Reading a nanobody interface with a WYL domain protein

The target, a WYL domain-containing protein from Chromatiaceae: MQFDRRIQLYTLLPARPYKVTVRQLWERLRGLDAEFNVNIRTVERDLSYLASSRFLNVASDDAKPAGWYRDTSLLASDPI

The starting nanobody: QVQLQESGGGLVQPGGSLRLSCAASGFFSRYKKLGWFRQAPGKEREFVAASSRSGGDTNYADSVKGRFTISTDNAKNTVYLQMNSLNSGDTAVYYCAANFANYVSASEEEDYNYWGQGTQVTVSS

Modelled complex:
Amino acid sequence: MQFDRRIQLYTLLPARPYKVTVRQLWERLRGLDAEFNVNIRTVERDLSYLASSRFLNVASDDAKPAGWYRDTSLLASDPI
Amino acid sequence: QVQLQESGGGLVQPGGSLRLSCAASGFFSRYKKLGWFRQAPGKEREFVAASSRSGGDTNYADSVKGRFTISTDNAKNTVYLQMNSLNSGDTAVYYCAANFANYVSASEEEDYNYWGQGTQVTVSS
Repeated sequence: MQFDRRIQLYTLLPARPYKVTVRQLWERLRGLDAEFNVNIRTVERDLSYLASSRFLNVASDDAKPAGWYRDTSLLASDPI
Repeated sequence: QVQLQESGGGLVQPGGSLRLSCAASGFFSRYKKLGWFRQAPGKEREFVAASSRSGGDTNYADSVKGRFTISTDNAKNTVYLQMNSLNSGDTAVYYCAANFANYVSASEEEDYNYWGQGTQVTVSS
């Protein structure tokens, strides 16, 4: 459930320069499946999780409310 | 590979002061908030303070308000926790944690995705 929700959330993110807010993502997610009817804080935590990945290129700007997007200019860290 | 590094812990007398630092490096320098938590022996880890990277959005646990001050140095990707008027109840391992979403209240463990190793603060009784 959490994994499926995070994957679906990822697919809803636009590529830069387009952006969406947490509220827009939350509303879209709820509209896709009743099992994705979660608290907006859960969506915020999902986005933070996605943004913490070096491989997904998920980021936000500093707007209020913040705009979320996929940024193909972000690269994974060098291999160790 | 450690990308959140706490420092500044130690032994201090009651009423004394310490300043903790948390430096984010590499990929983690892209954090939106850094938070401080602490865990005393036999207790659950509890929220202490958090600040946005800009320093314009701060919040504190009630138990530390007026005694602890969080501040930021964005050029160094570092957050500081100035701890004054320390007492035995402040003895704990202090952890820094990173959040990558910019929402108002990041006071719960579940809000944070990455955690430092911790630094021990001991207030002598």

The site centres on a helical stretch of the target carrying Arg41, Glu44, Arg45, Ser48, Ala51 and Ser52, which meets the binder's CDR3 loop. The binder's CDR1 reaches the target's Ser52, Ser53, Arg54, Ser60 and Asp62. Residues are numbered sequentially along each chain, not by an antibody scheme.

Every structure and binding outcome here comes from computation, not experiment. Each round makes substitutions in the binder and compares the result with the parent sequence, the best design so far.

1. Does predicted binding rise after Phe100Leu, Glu108Arg and Asn113Leu? No, it falls sharply, and the starting design remains the parent. There, Phe100 rests against the target's Ser48, Ala51 and Ser52, Asn113 hydrogen-bonds to Ser48, and Glu108 forms a salt bridge with Arg45. The variant has no reliable modelled pose. Arginine facing Arg45 could be repulsive, but this round cannot separate the three changes.

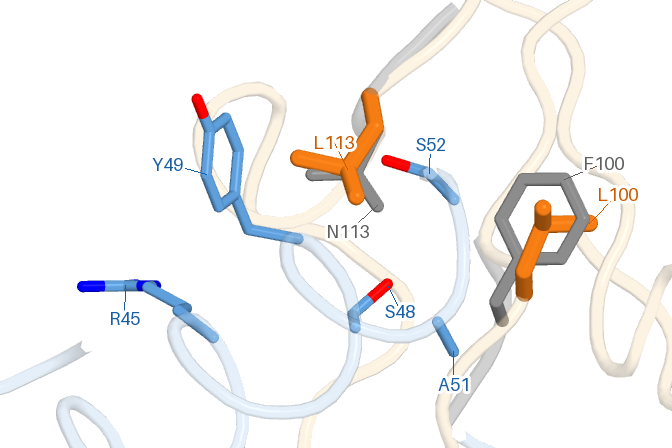
Phe100Leu and Asn113Leu overlaid on the parent's pose near target Ser48, Ala51 and Ser52, with old side chains gray, new ones orange and target residues blue. Only one of the repeated predictions is pictured each time, with dashes for its possible hydrogen bonds; the text counts only contacts that most of the models share.

2. Briefly, what do Phe27Leu, Ser105Leu and Glu110Asp do to binding? They are predicted to impair it, so none is kept. The parent's Phe27 lies against the target's Ser52, Ser53 and Arg54, Ser105 grazes Arg41, and Glu110 leans on Arg45. Shortening Phe27 or Glu110 might loosen that fit, although the variant's placement is too uncertain to tell.

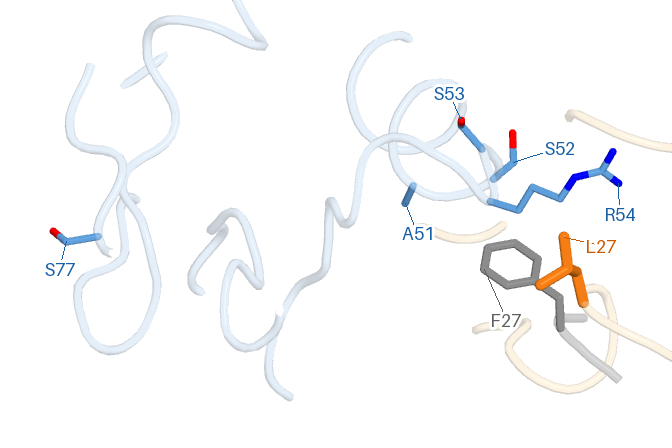
Phe27Leu beside target Ser52, Ser53 and Arg54.

3. Suppose we introduce Phe27Val alone: what happens? Predicted binding decreases, and the parent stands. The model no longer settles on a convincing pose. Valine is hydrophobic too, but it probably lacks the reach and broad face with which phenylalanine covers the target's Ser52 to Arg54.

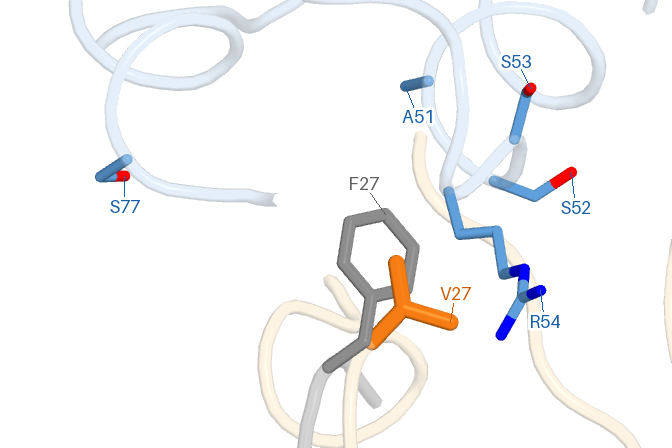
Phe27Val beside target Ser52, Ser53 and Arg54.

4. Should we expect Tyr103Ile to leave binding intact, or change it? The prediction is a change for the better, and this variant becomes the parent sequence. Tyrosine packed against the target's Glu44, whereas isoleucine also reaches Arg41 and Arg45. Next door, the binder's Val104 gains a backbone hydrogen bond to Arg41. Charged side chains have hydrocarbon stems, and a compact, branched residue may nestle among them more easily, letting the loop settle against the helix.

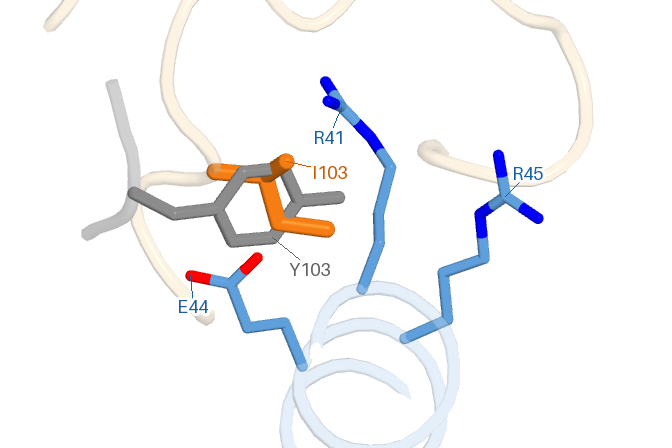
Tyr103Ile with target Arg41, Glu44 and Arg45.

5. Does binding rise after Phe100Glu, Ala101Arg and Ile103Tyr? No, it is predicted to fall steeply, and all three are dropped. No dependable pose emerges. Besides undoing the previous gain, the variant puts charges where Phe100 covered the target's Ala51 and where little Ala101 fitted against Ser48 and Trp68. Burying charge there could be costly, though each substitution's share is unknown.

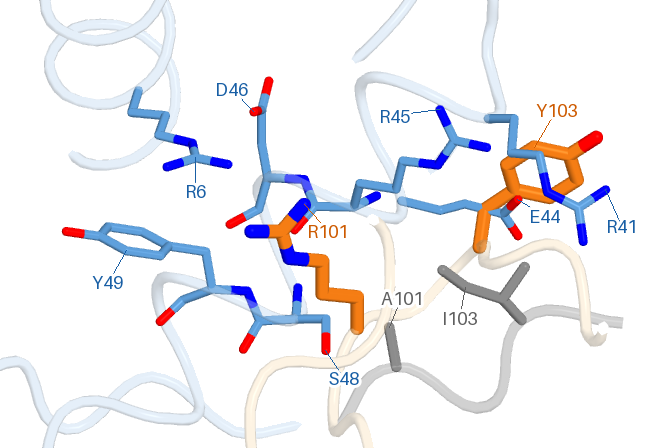
Ile103Tyr and Ala101Arg overlaid on the parent's pose near target Arg41, Glu44, Arg45 and Ser48.

6. What about Phe28Trp, Ile103Ser and Asn113Gln? Together they badly impair predicted binding, so the parent is unchanged. Its Phe28 only brushes the target's Ser52, but Asn113 hydrogen-bonds to Ser48 and the backbone of Tyr49. Glutamine's extra length may misplace the amide, and serine offers little of Ile103's packing surface. Without a trustworthy pose, both ideas remain conjecture.

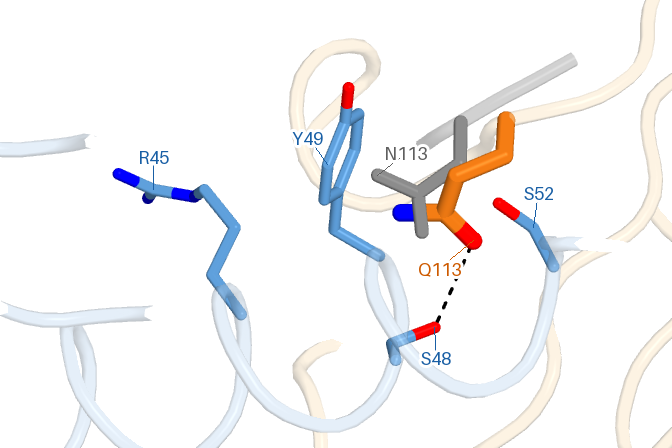
Asn113Gln near target Ser48, Tyr49 and Ser52.

7. If we introduce Asn99Ala, what happens to binding? In the model it stays about where it was, and the substitution is not adopted in this round. Asn99 hydrogen-bonded to the target's Ser48, which alanine scarcely reaches. However, the backbone of the binder's Ala101 now bonds to that serine, plausibly making up for the loss.

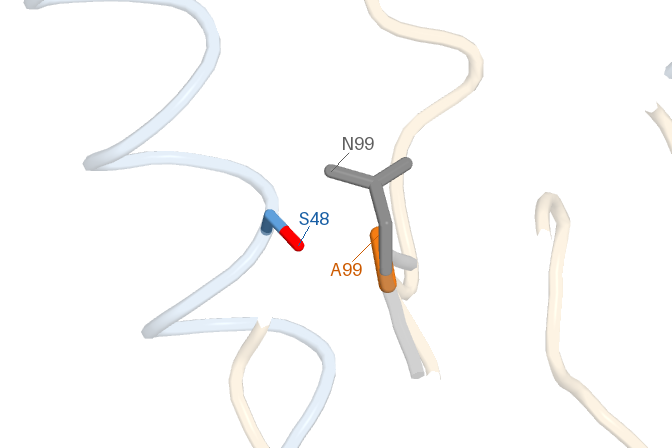
Asn99Ala beside target Ser48.

8. Would Asn113Leu leave binding intact, or change it? The computed change is much for the worse, and asparagine stays. The variant cannot be placed with confidence. Leucine is similar in size, but its side chain cannot hydrogen-bond to the target's Ser48 or the Tyr49 backbone. This polar patch seems to need a polar partner, and the same substitution could account for the loss in round 1.

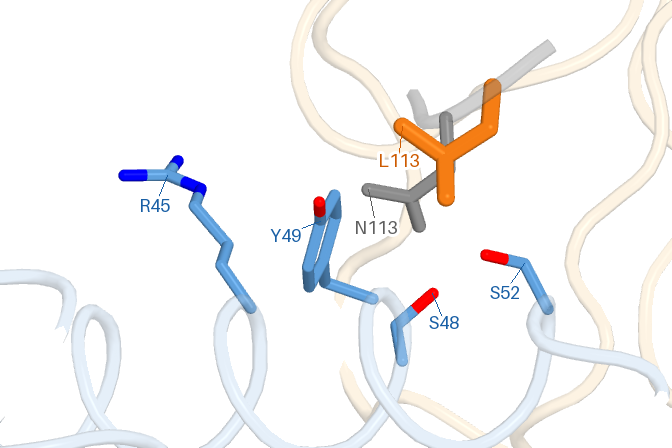
Asn113Leu near target Ser48, Tyr49 and Ser52.

9. Does predicted binding rise after Phe28Asn, Ala101Ile and Glu110Thr? No, it drops a long way, and the parent holds. Isoleucine may crowd the space Ala101 occupies against the target's Ser48 and Trp68, while threonine gives up Glu110's length and charge beside Arg45. The pose is unresolved, and no single substitution can be blamed.

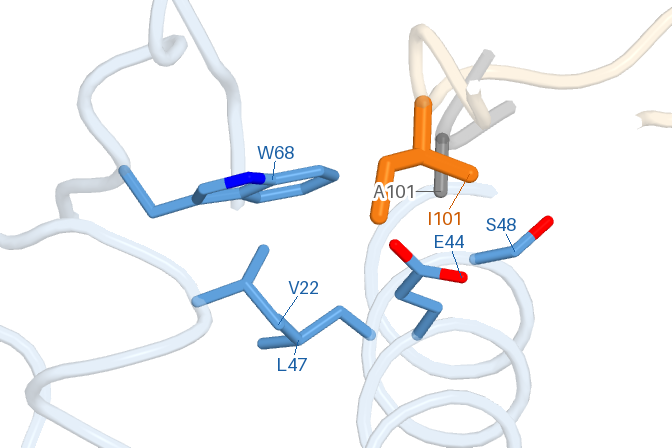
Ala101Ile near target Glu44, Ser48 and Trp68.

10. Briefly, how does Ser105Tyr affect binding? It is predicted to impair it, and serine is retained. Both residues hydrogen-bond to the target's Arg41 through their backbone, so the contacts do not explain the decline.

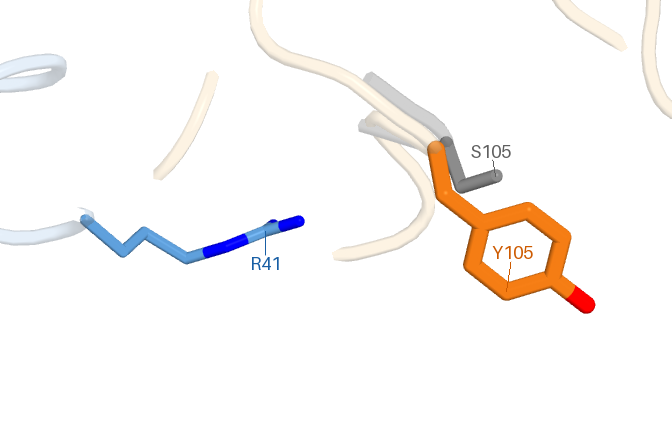
Ser105Tyr beside target Arg41.

11. Say we introduce Gly26Ser, Arg30Leu and Ser105Ile: what follows? Predicted binding decreases greatly, and the set is discarded. In the parent, Gly26 has no lasting target contact, Arg30 skims Ala51, Val58, Ala59 and Leu74, and Ser105 bonds to Arg41 through its backbone. The variant lacks a credible pose. Altered loop shapes are a possibility, but these contacts offer no clear cause.

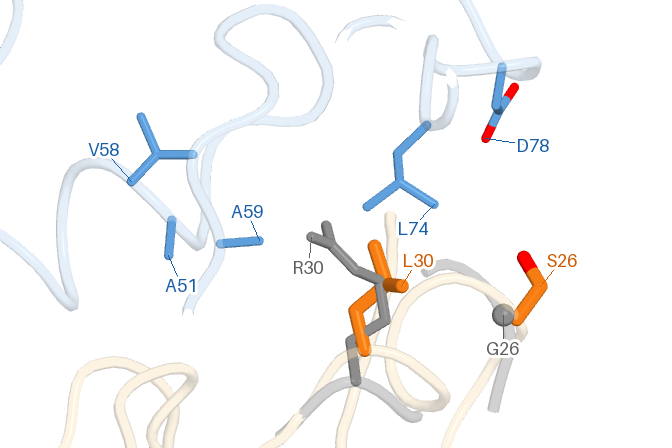
Arg30Leu and Gly26Ser, with target Ala51, Val58, Ala59 and Leu74.

12. Should Glu108Lys leave binding intact, or change it? It is predicted to change it, very much for the worse, so glutamate stays. Glu108 forms a salt bridge with the target's Arg45, and lysine would put a positive charge in its place. No firm pose is found, but exchanging attraction for repulsion is a likely reason, and one that also fits the arginine in round 1.

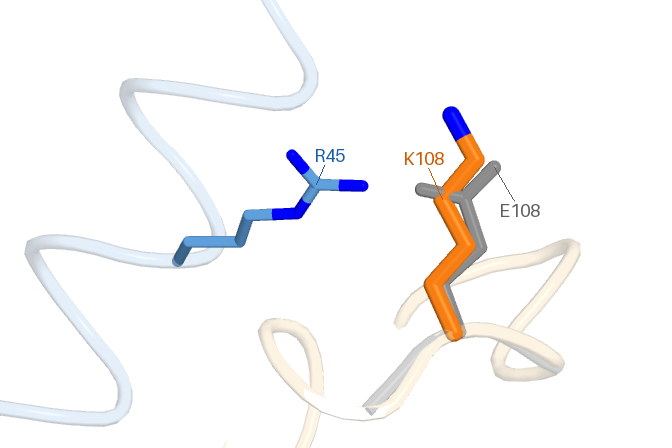
Glu108Lys overlaid on the parent's pose beside target Arg45.

13. Does binding rise after Asp111Met? No, the model has it falling heavily, and the parent is kept. Asp111 forms salt bridges with both Arg41 and Arg45 of the target, which uncharged methionine cannot do. The variant's position becomes uncertain, suggesting that this aspartate helps anchor CDR3.

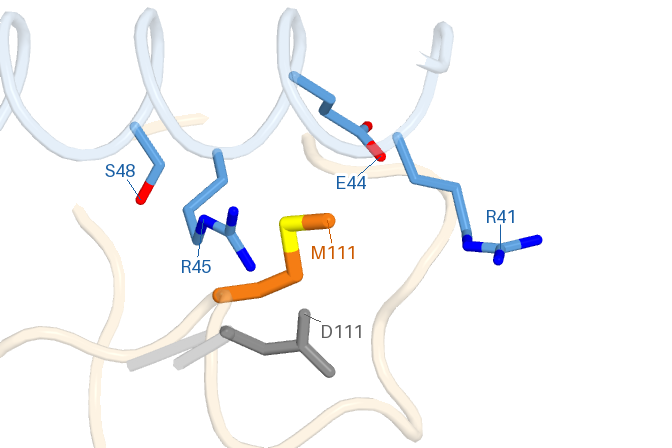
Asp111Met near target Arg41 and Arg45.

14. What do Phe27Pro, Phe100Tyr and Glu108Asp do to binding? They severely impair it in the prediction, and none goes forward. Proline removes the ring lying on the target's Ser52 to Arg54, tyrosine adds a hydroxyl to the ring beside Ala51, and aspartate shortens the reach toward Arg45. With no clear pose, and with proline in the mix, the two conservative changes cannot be judged individually.

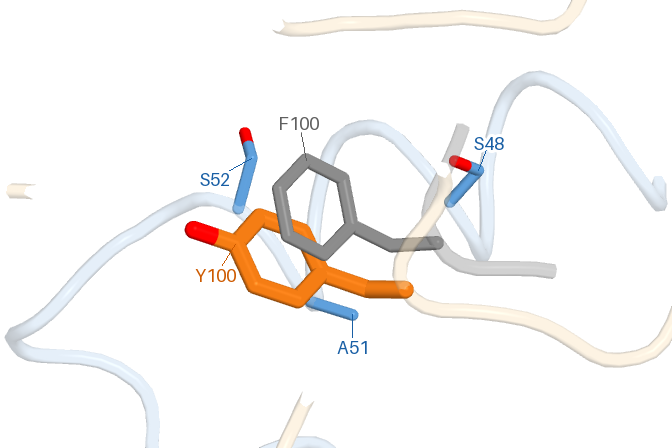
Phe100Tyr beside target Ser48, Ala51 and Ser52.

15. Suppose we introduce Phe27Pro, Lys32Gly and Asn99Tyr: what happens? Computed binding decreases markedly, leaving the parent in place and yielding no reliable pose. Along with Phe27's ring, CDR1 loses Lys32, which forms a salt bridge with the target's Asp62 and a hydrogen bond to the Ser60 backbone. Tyrosine might also crowd Ser48. Any of these could contribute.

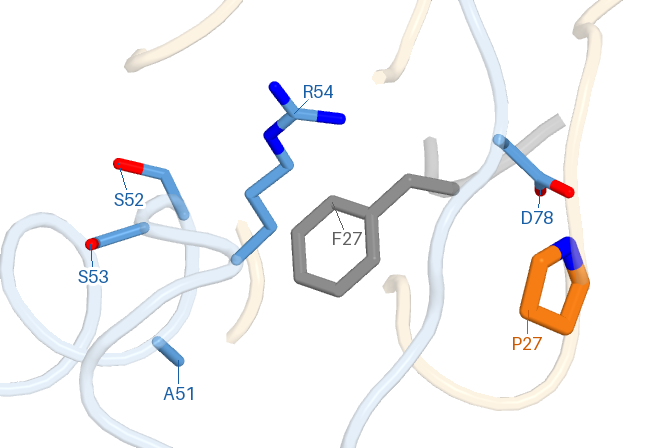
Phe27Pro overlaid on the parent's pose near target Ser52, Ser53 and Arg54.

16. Should we expect Phe28Thr, Asn99Ala and Ser105Asp to leave binding intact, or change it? They change predicted binding for the better, and all three enter the parent sequence. Thr28 loses Phe28's faint touch on the target's Ser52, while the binder's Tyr114 now packs against that serine and hydrogen-bonds to its backbone. As in round 7, the Ala101 backbone bonds to Ser48 in place of Asn99. Asp105 keeps the backbone bond to Arg41, and its charge may suit that arginine, although no salt bridge appears. Asn99Ala was about neutral alone, so the gain probably involves the other substitutions, but neither was tested by itself.

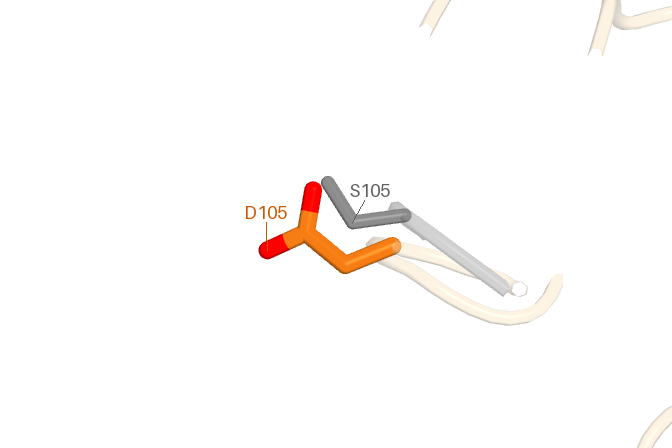
Ser105Asp, with no target residue close enough to be drawn.

17. Does predicted binding rise after Phe100Met, Ser107Glu and Asp111Glu? No, it falls sharply, and the parent survives. Methionine replaces the flat ring against the target's Ala51 and Ser52, and Glu107 replaces a serine that grazed Arg41. Glu111 keeps its charge but may be too long to pair well with Arg41 and Arg45. The pose is too doubtful to distinguish these explanations.

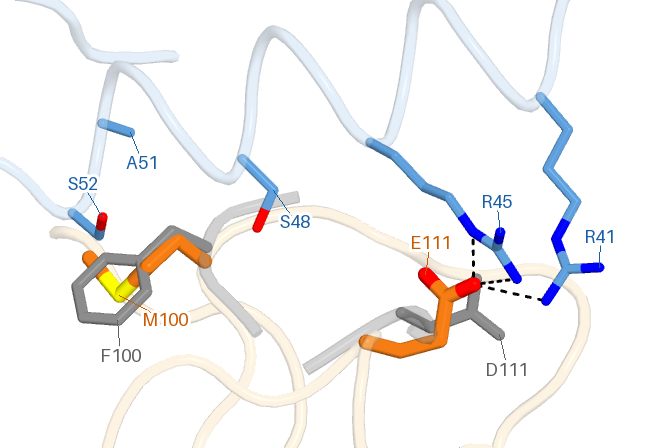
Phe100Met and Asp111Glu near target Arg41, Arg45, Ala51 and Ser52.

The best design comes from round 16 and carries Phe28Thr, Asn99Ala, Tyr103Ile and Ser105Asp. It is predicted to bind far better than the starting design, with moderate confidence in the modelled interface.

The final sequence: QVQLQESGGGLVQPGGSLRLSCAASGFTSRYKKLGWFRQAPGKEREFVAASSRSGGDTNYADSVKGRFTISTDNAKNTVYLQMNSLNSGDTAVYYCAAAFANIVDASEEEDYNYWGQGTQVTVSS

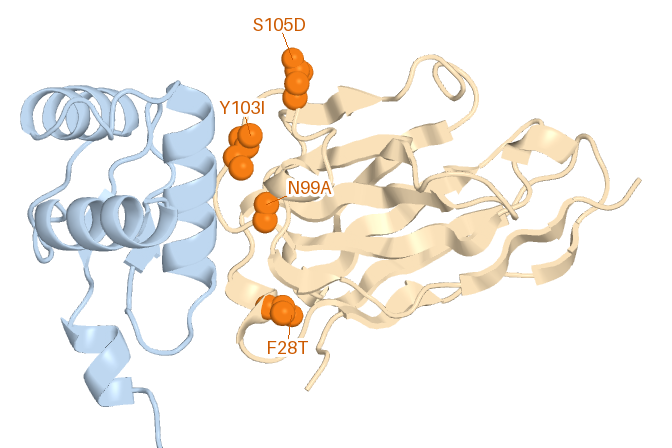
The final complex, with the target pale blue, the binder pale orange and side chains that differ from the start as orange spheres.

So what does this target want? The predictions favor acidic binder residues facing its Arg41 and Arg45, especially Glu108 and Asp111, with compact, hydrophobic Ile103 against Glu44 and Arg45. They favor Asn113's polar amide at the target's Ser48 and Phe27's broad ring over Ser52 to Arg54.

The best model also has Phe100 over the target's Ala51, small Ala101 against Trp68, Glu110 on Arg45 and Lys32 paired with Asp62, though these positions were only ever changed in combination. Backbone hydrogen bonds from binder positions 100 and 101 to Ser48, and from 104 and 105 to Arg41, add to the fit, as does Tyr114 at Ser52.

The predictions argue against a positive charge at binder position 108, hydrophobic replacements at 111 or 113, a smaller side chain at 27, and tyrosine at 103 or 105.